# Side-chain replacements in a minibinder against an AraC/XylS-type protein

The target was an AraC/XylS-type helix-turn-helix domain-containing protein from Planctomycetota; the sequence used may represent only one domain. The site comprised its N-terminal loop, the helix that follows, and a later loop and helix.

Target sequence: MYDLPKIFMDSDNNHITDIVVARALEYIRSNVRKPIQVSEIAEFVSVSRRELERRFKKTLQSSIHQEIKIARVHLIKRMLLETPDSVSEIAVKLGFLENHIARYFRDVEGISPVEYRRKNLCAV

Starting binder, 87 residues: MRELAALARLSPEERERYIRNQGIFLAYSPATKNHLVLVLRTPDGEYHIFRLRPGVSEEEAERFLARVARDDELFRAFLRELERLMQ

In the starting model, the binder's third strand paired with the backbone of target N14 and I16. Its third and fourth helices met target L4, I7 and F8, while the loop after its first strand lay against the helix bearing target I70 and H74. All structures were computed, and each change was judged by a prediction of the interface, with nothing measured.

## Step 1: K33R and L85Q

Binder replacements K33R and L85Q left predicted binding essentially unchanged and were not kept. Neither lysine nor arginine at loop position 33 made a steady contact. In the fourth helix, Q85 traded leucine's packing on target F8 for a hydrogen bond to target N14, possibly an even exchange.

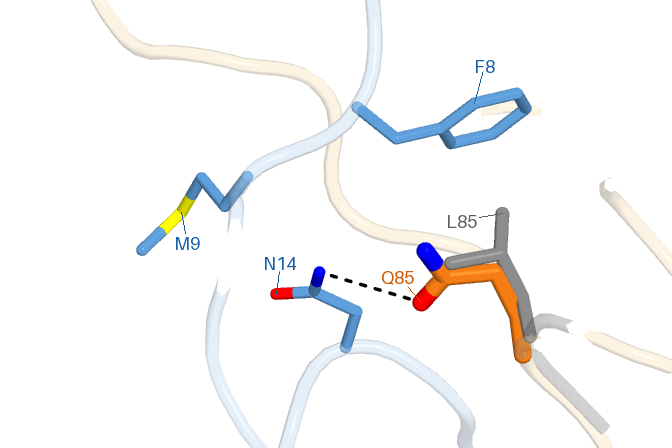
L85Q near target F8, M9 and N14, with the old side chain in gray, the new one in orange and target residues in blue. The close-ups each come from a single predicted structure, whose polar contacts are dashed; the text counts only contacts that most of the models share.

## Step 2: L38E and E81S

L38E with E81S produced a large predicted loss. Binder L38, in the second strand, had grazed target F8, and E81, in the fourth helix, had packed against it. The variant could not be placed reliably. A charge near the aromatic ring and a shorter side chain beside it may both have degraded its nonpolar surroundings.

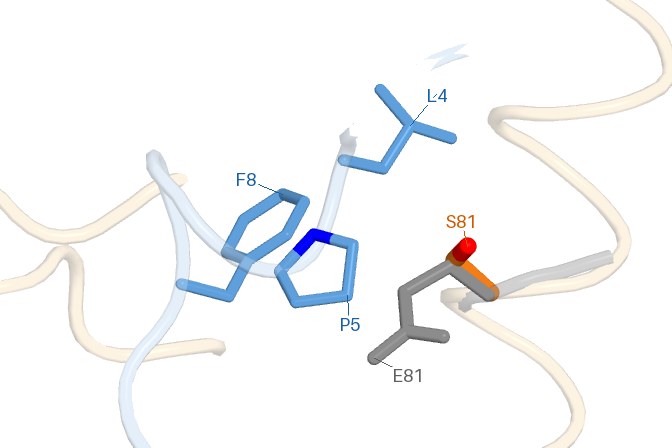
E81S with target L4, P5 and F8.

## Step 3: L26A and I49F

The binder carrying L26A and I49F was predicted to bind much worse, and its position on the target became uncertain. First-strand L26 had bonded to target R29 through its backbone, which alanine retains. Third-strand I49 had paired with the backbone of target I16 and packed on I16, V21 and A22. Phenylalanine may have been too bulky there, although its effect was not isolated.

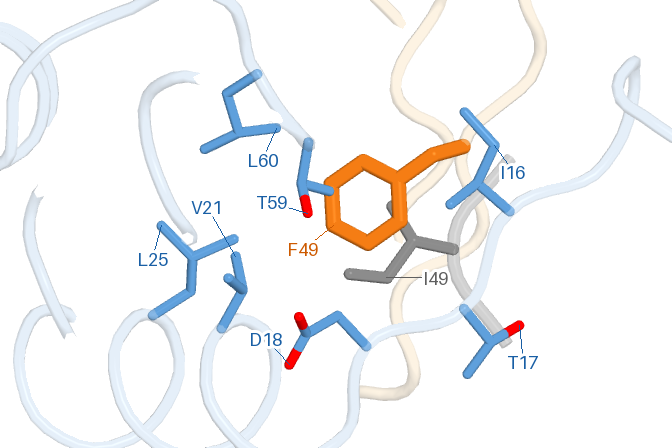
I49F among target I16, V21 and L25.

## Step 4: Y28W and L82F

Y28W and L82F gave a predicted loss. Tryptophan at binder loop position 28 reproduced tyrosine's packing on target I70, A71 and H74 and its hydrogen bond to H74. In the fourth helix, F82 gave up leucine's packing on target F8 and only brushed M9. Binder R51 also lost its backbone pairing with target N14, and binder P30 its packing on target E67. These losses apparently outweighed a new salt bridge from binder E62 to target R78.

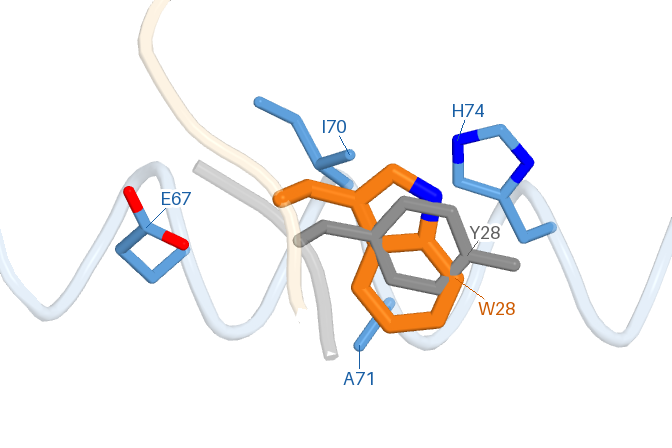
Y28W beside target I70, A71 and H74.

## Step 5: L26E and R53Q

A large predicted loss followed L26E and R53Q. Binder E26 hardly reached target R29, and the backbone hydrogen bond there disappeared. In the loop after the third strand, Q53 kept the pairing with target I7 and packed on I7, F8 and M9, but lacked arginine's hydrogen bond to the K6 backbone. The added packing did not appear to compensate.

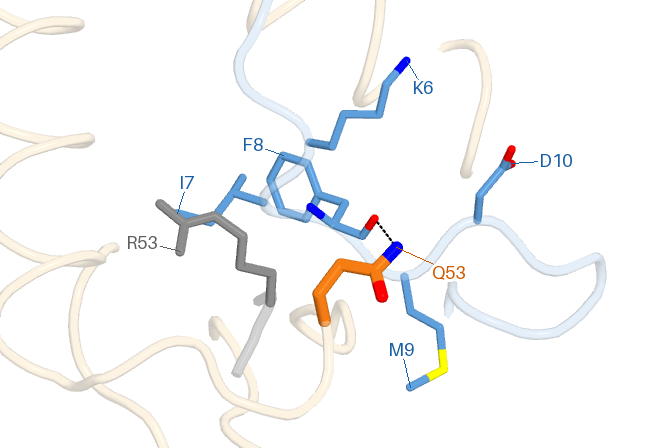
R53Q along target K6, I7, F8 and M9.

## Step 6: P30Y and H35L

With the loop replacements P30Y and H35L, the binder was predicted to bind far worse. Binder P30 had packed on target S62, Q66, E67 and I70. Tyrosine kept the packing on Q66 and I70 and made a backbone hydrogen bond to E67, but left S62. Binder L35 lost histidine's faint contact with target M9. Removing proline may also have loosened the loop.

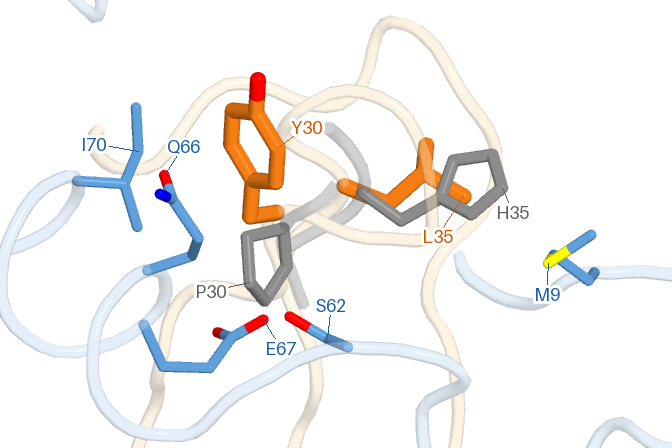
P30Y and H35L with target M9, S62, Q66, E67 and I70.

## Step 7: S29H and Y47R

S29H plus Y47R caused a large predicted loss and left no dependable binding geometry. Binder loop residue S29 had only skimmed target L60 and E67. Third-strand Y47 had packed on target I19, A22, R23 and E26 and hydrogen-bonded to E26. Arginine could in principle pair with E26, but it lacks the flat ring and would bring a positive charge near R23.

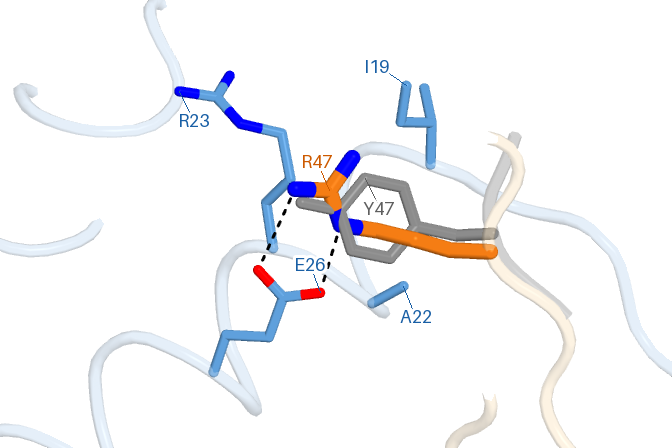
Y47R facing target I19, A22, R23 and E26.

## Step 8: L26D and R53E

The design with L26D and R53E was predicted to bind much worse. Binder D26 no longer bonded to target R29, instead contacting target I70 and hydrogen-bonding to H74, while binder Y28 lost its packing on target A71 and H74. Binder E53 kept the pairing with target I7 but not the bond to the K6 backbone. As in step 5, an acid at position 26 and the removal of R53 came together, so their effects could not be separated.

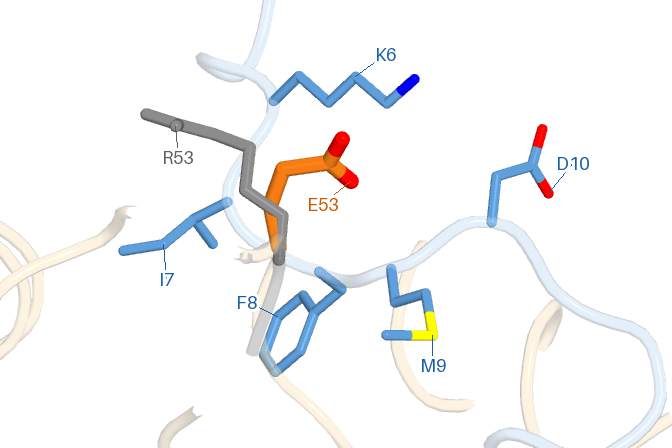
R53E along target K6, I7, F8 and M9.

## Step 9: I49F and L52D

Combining I49F with L52D led to a large predicted loss, with no reliable placement of the binder. Phenylalanine again displaced the isoleucine that had fitted against target I16, V21 and A22. Binder loop residue L52 had packed on target I7 and F8, a nonpolar surface on which a charged aspartate would probably be costly to bury.

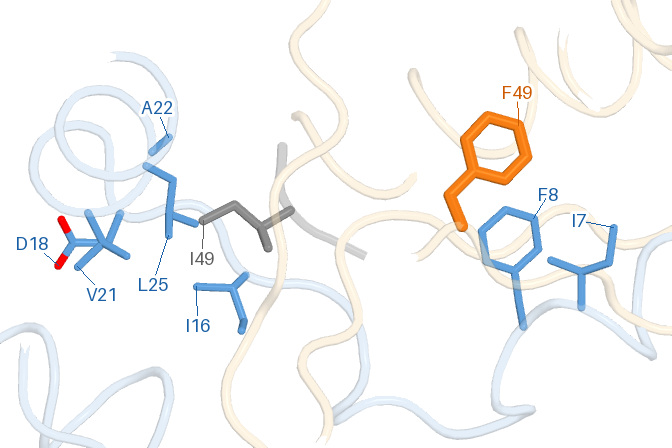
I49F, laid onto the earlier design's pose, with target I16, V21, A22 and L25.

## Step 10: P30Y and L52V

P30Y and L52V also brought a large predicted loss, and the modelled arrangement was uncertain. Tyrosine removed the compact binder proline that had rested on target S62, Q66, E67 and I70. Valine kept binder position 52 nonpolar but may have been too short to reach target I7 and F8. Since P30Y had also featured in step 6, valine's own effect remained unclear.

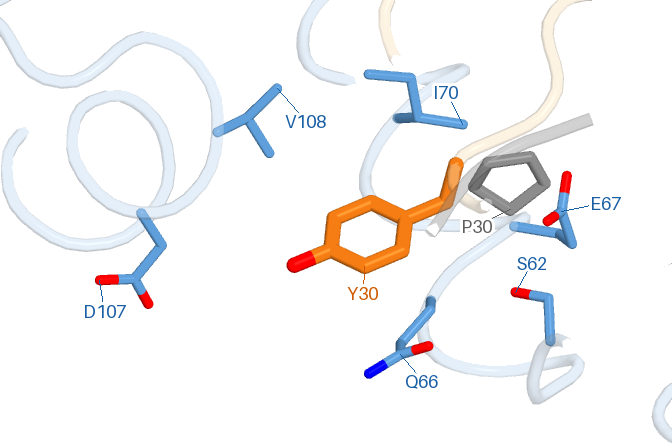
P30Y near target S62, Q66, E67 and I70.

## Step 11: Q22G and T32E

The loop replacements Q22G and T32E gave a predicted gain, and this variant became the best design so far. Binder G22 surrendered glutamine's hydrogen bond to target S30 and only grazed R29. Binder E32 lightly touched target Q61, where threonine had made no steady contact. The backbone hydrogen bond to target R29 passed from binder L26 to binder R20. Glycine may have let the loop settle differently, but the contacts did not clearly explain the gain.

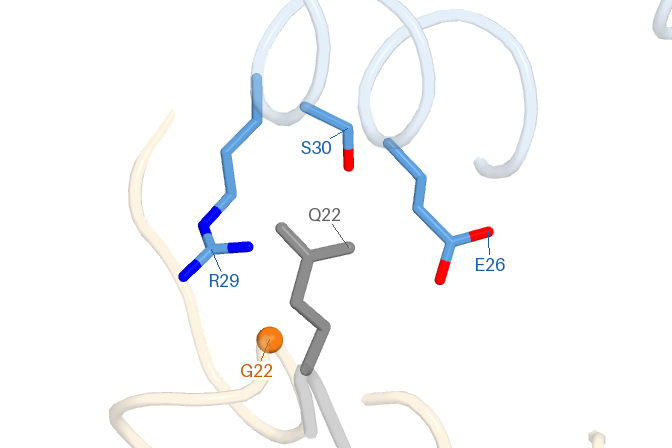
Q22G near target E26, R29 and S30.

## Step 12: R53W and F78Y

Adding R53W and F78Y to this new design caused a large predicted loss, and the binder could not be positioned with confidence. Binder R53 had hydrogen-bonded to the backbone of target K6 and I7, and had paired with and packed on F8. Rigid tryptophan would be unlikely to reproduce arginine's reach and multiple donors. Fourth-helix F78 had packed on target P5, and tyrosine added a polar hydroxyl to that ring.

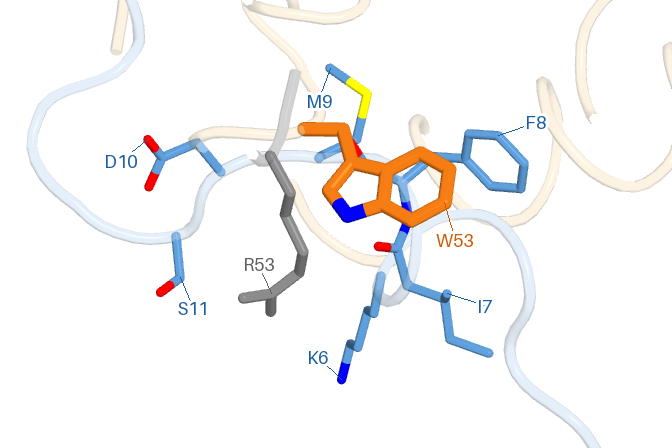
R53W, laid onto the earlier design's pose, with target K6, I7, F8 and M9.

## Step 13: Y28Q and M86S

Y28Q together with M86S was predicted to bind far worse. Binder Q28 still packed on target I70 but lost both the packing and the hydrogen bond to H74. Fourth-helix S86 kept methionine's contact with target H15. Elsewhere, binder I49 came away from the side chains of target I16 and A22, and binder R20 lost its bond to target R29, suggesting a wider disturbance.

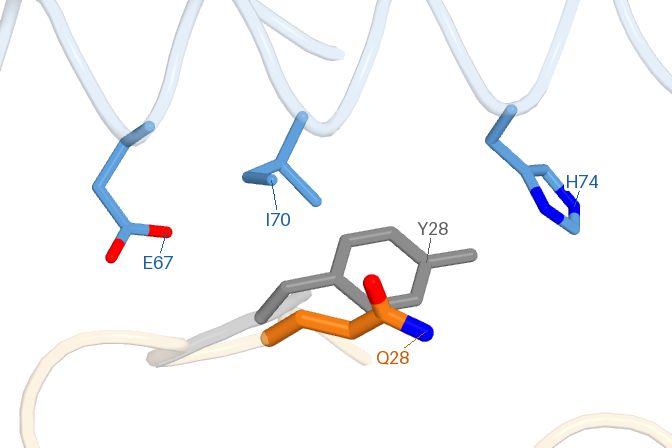
Y28Q beside target E67, I70 and H74.

## Step 14: E60R and L82I

A predicted loss resulted from E60R and L82I. In the binder's third helix, arginine packed on target F8 as glutamate had. In the fourth, isoleucine only brushed target M9, as leucine had in the best design so far. The contacts did not account for the result, though the charge reversal or isoleucine's weaker preference for helices may have contributed.

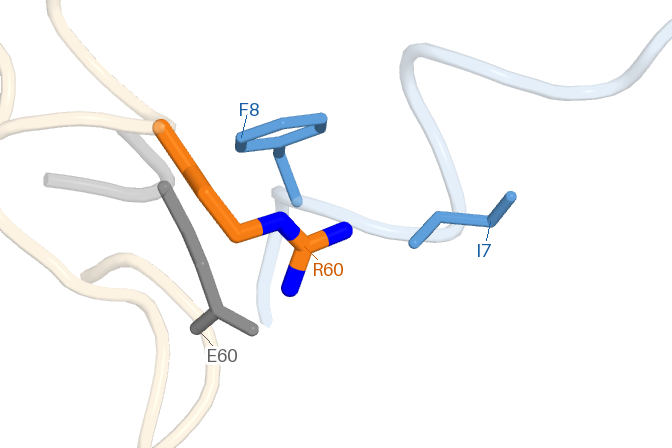
E60R near target I7 and F8.

## Step 15: Y28P and K33R

With Y28P and K33R the binder was predicted to bind better, and both were carried forward. Binder P28 packed on target I70 and H74 without tyrosine's hydrogen bond, so that bond was dispensable here. Binder R33, where lysine had made no steady contact, packed on target L60 and S62 and formed a salt bridge with E67. Binder E32 also began packing on target S62 and Q66.

K33R had made no such contacts in step 1. Proline, perhaps helped by the replacements from step 11, may have shaped the loop so that arginine could reach the target.

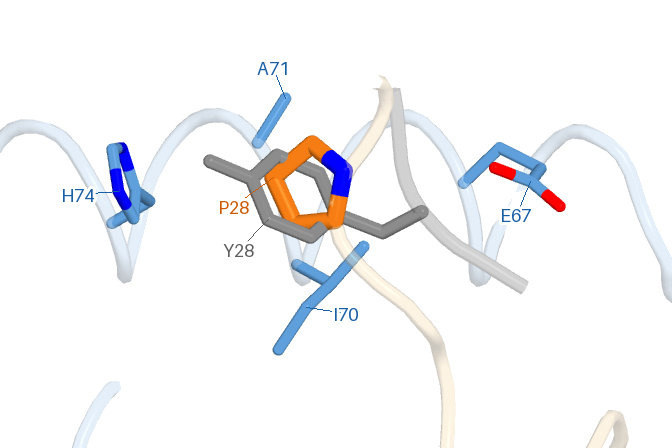
Y28P beside target I70, A71 and H74.

## Step 16: R33Y and I49W

R33Y and I49W produced a large predicted loss, leaving the binder's placement unresolved. Uncharged tyrosine at binder position 33 could not sustain the salt bridge to target E67. Tryptophan put a still larger ring at binder position 49, facing target I16, V21 and A22. This agreed with steps 3 and 9 in suggesting limited room there.

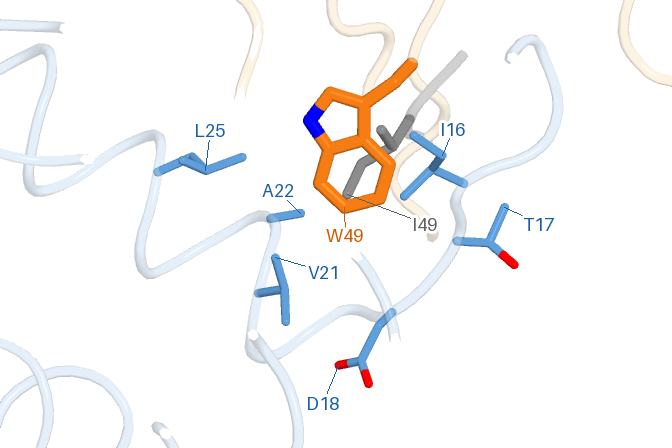
I49W among target I16, V21, A22 and L25.

## Step 17: L85S and M86N

After L85S and M86N, at the end of the fourth helix, the binder was predicted to bind much worse and had no trustworthy pose. Binder L85 had packed on target F8, and M86 on target H15. Glutamine at 85 had been tolerated in step 1, so polarity at that position alone was an unlikely cause. Two short polar residues may have removed too much packing or frayed the helix.

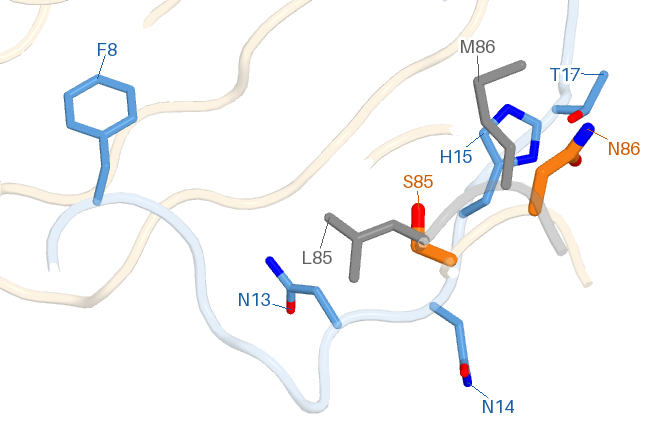
L85S and M86N near target F8, N14 and H15.

## Step 18: N34P and E58M

N34P and E58M yielded a predicted gain and were retained in the best design so far. Neither asparagine nor proline at binder loop position 34 made a steady contact, so any benefit from proline was probably conformational. In the third helix, M58 exchanged glutamate's salt bridge with target K77 for packing on H74, which may be worth more than an exposed charge pair. Binder H35 gained packing on target M9, and binder R53 on target F8, while binder A27 and V39 left target L25.

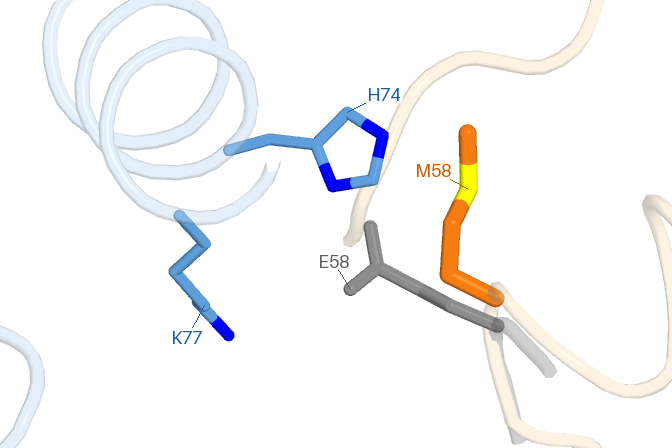
E58M near target H74 and K77.

## Step 19: R67M and F78Y

The variant with R67M and F78Y was predicted to bind worse. In the binder's third helix, M67 lost arginine's marginal contact with target Y2. Binder Y78 packed on target F8 as phenylalanine had, but binder R51 lost its hydrogen bond to target Q61. F78Y had also accompanied the loss in step 12, so the hydroxyl may be unwelcome, although it was never tried alone.

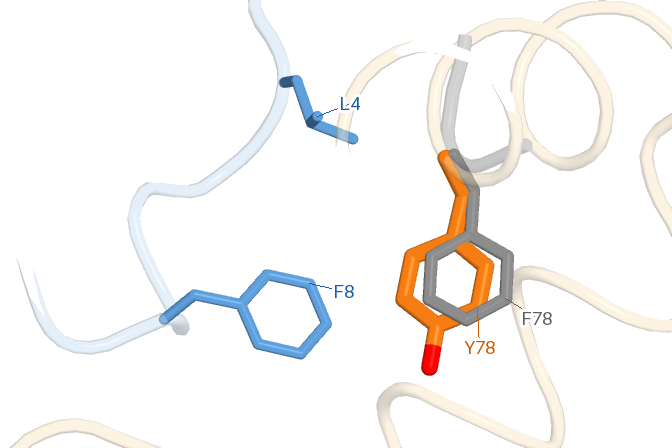
F78Y beside target L4 and F8.

## The final design

The overall best design came from step 18 and carried Q22G, Y28P, T32E, K33R, N34P and E58M. It was predicted to bind far better than the starting binder, with a confidently modelled interface.

Final sequence: MRELAALARLSPEERERYIRNGGIFLAPSPAERPHLVLVLRTPDGEYHIFRLRPGVSMEEAERFLARVARDDELFRAFLRELERLMQ

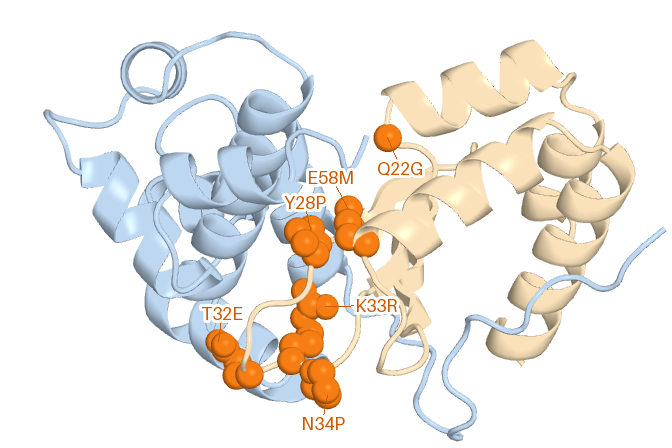
The final complex, with the target in pale blue, the binder in pale orange and side chains that differ from the start as orange spheres.

## What the predictions favored

Because replacements came in pairs, the preferences at individual positions were inferences. The predictions favored preserving the binder's third strand and the loop after it. There, Y47 laid an aromatic ring on target I19, A22 and R23 and bonded to E26, and the compact, branched I49 fitted target I16, V21 and A22. Binder R51 and R53 supplied long hydrogen-bond donors for the target backbone at T59 and K6, respectively.

Target L4, I7 and F8 suited a largely nonpolar surround, provided by binder L38, F50, L52, F64, L74, F78, L82 and L85. Around target E67, I70 and H74, the favored combination was proline at binder positions 28, 30 and 34, arginine at 33 to pair with E67, and methionine at 58 to pack on H74. Glycine at binder position 22 and glutamate at 32 completed the set.

Predicted losses accompanied aromatic residues at binder positions 30 and 49, alanine or acids at 26, charges at 38 or 52, tyrosine at 78, and short polar residues at both 85 and 86. The predictions likewise argued against replacing binder Y47 or R53.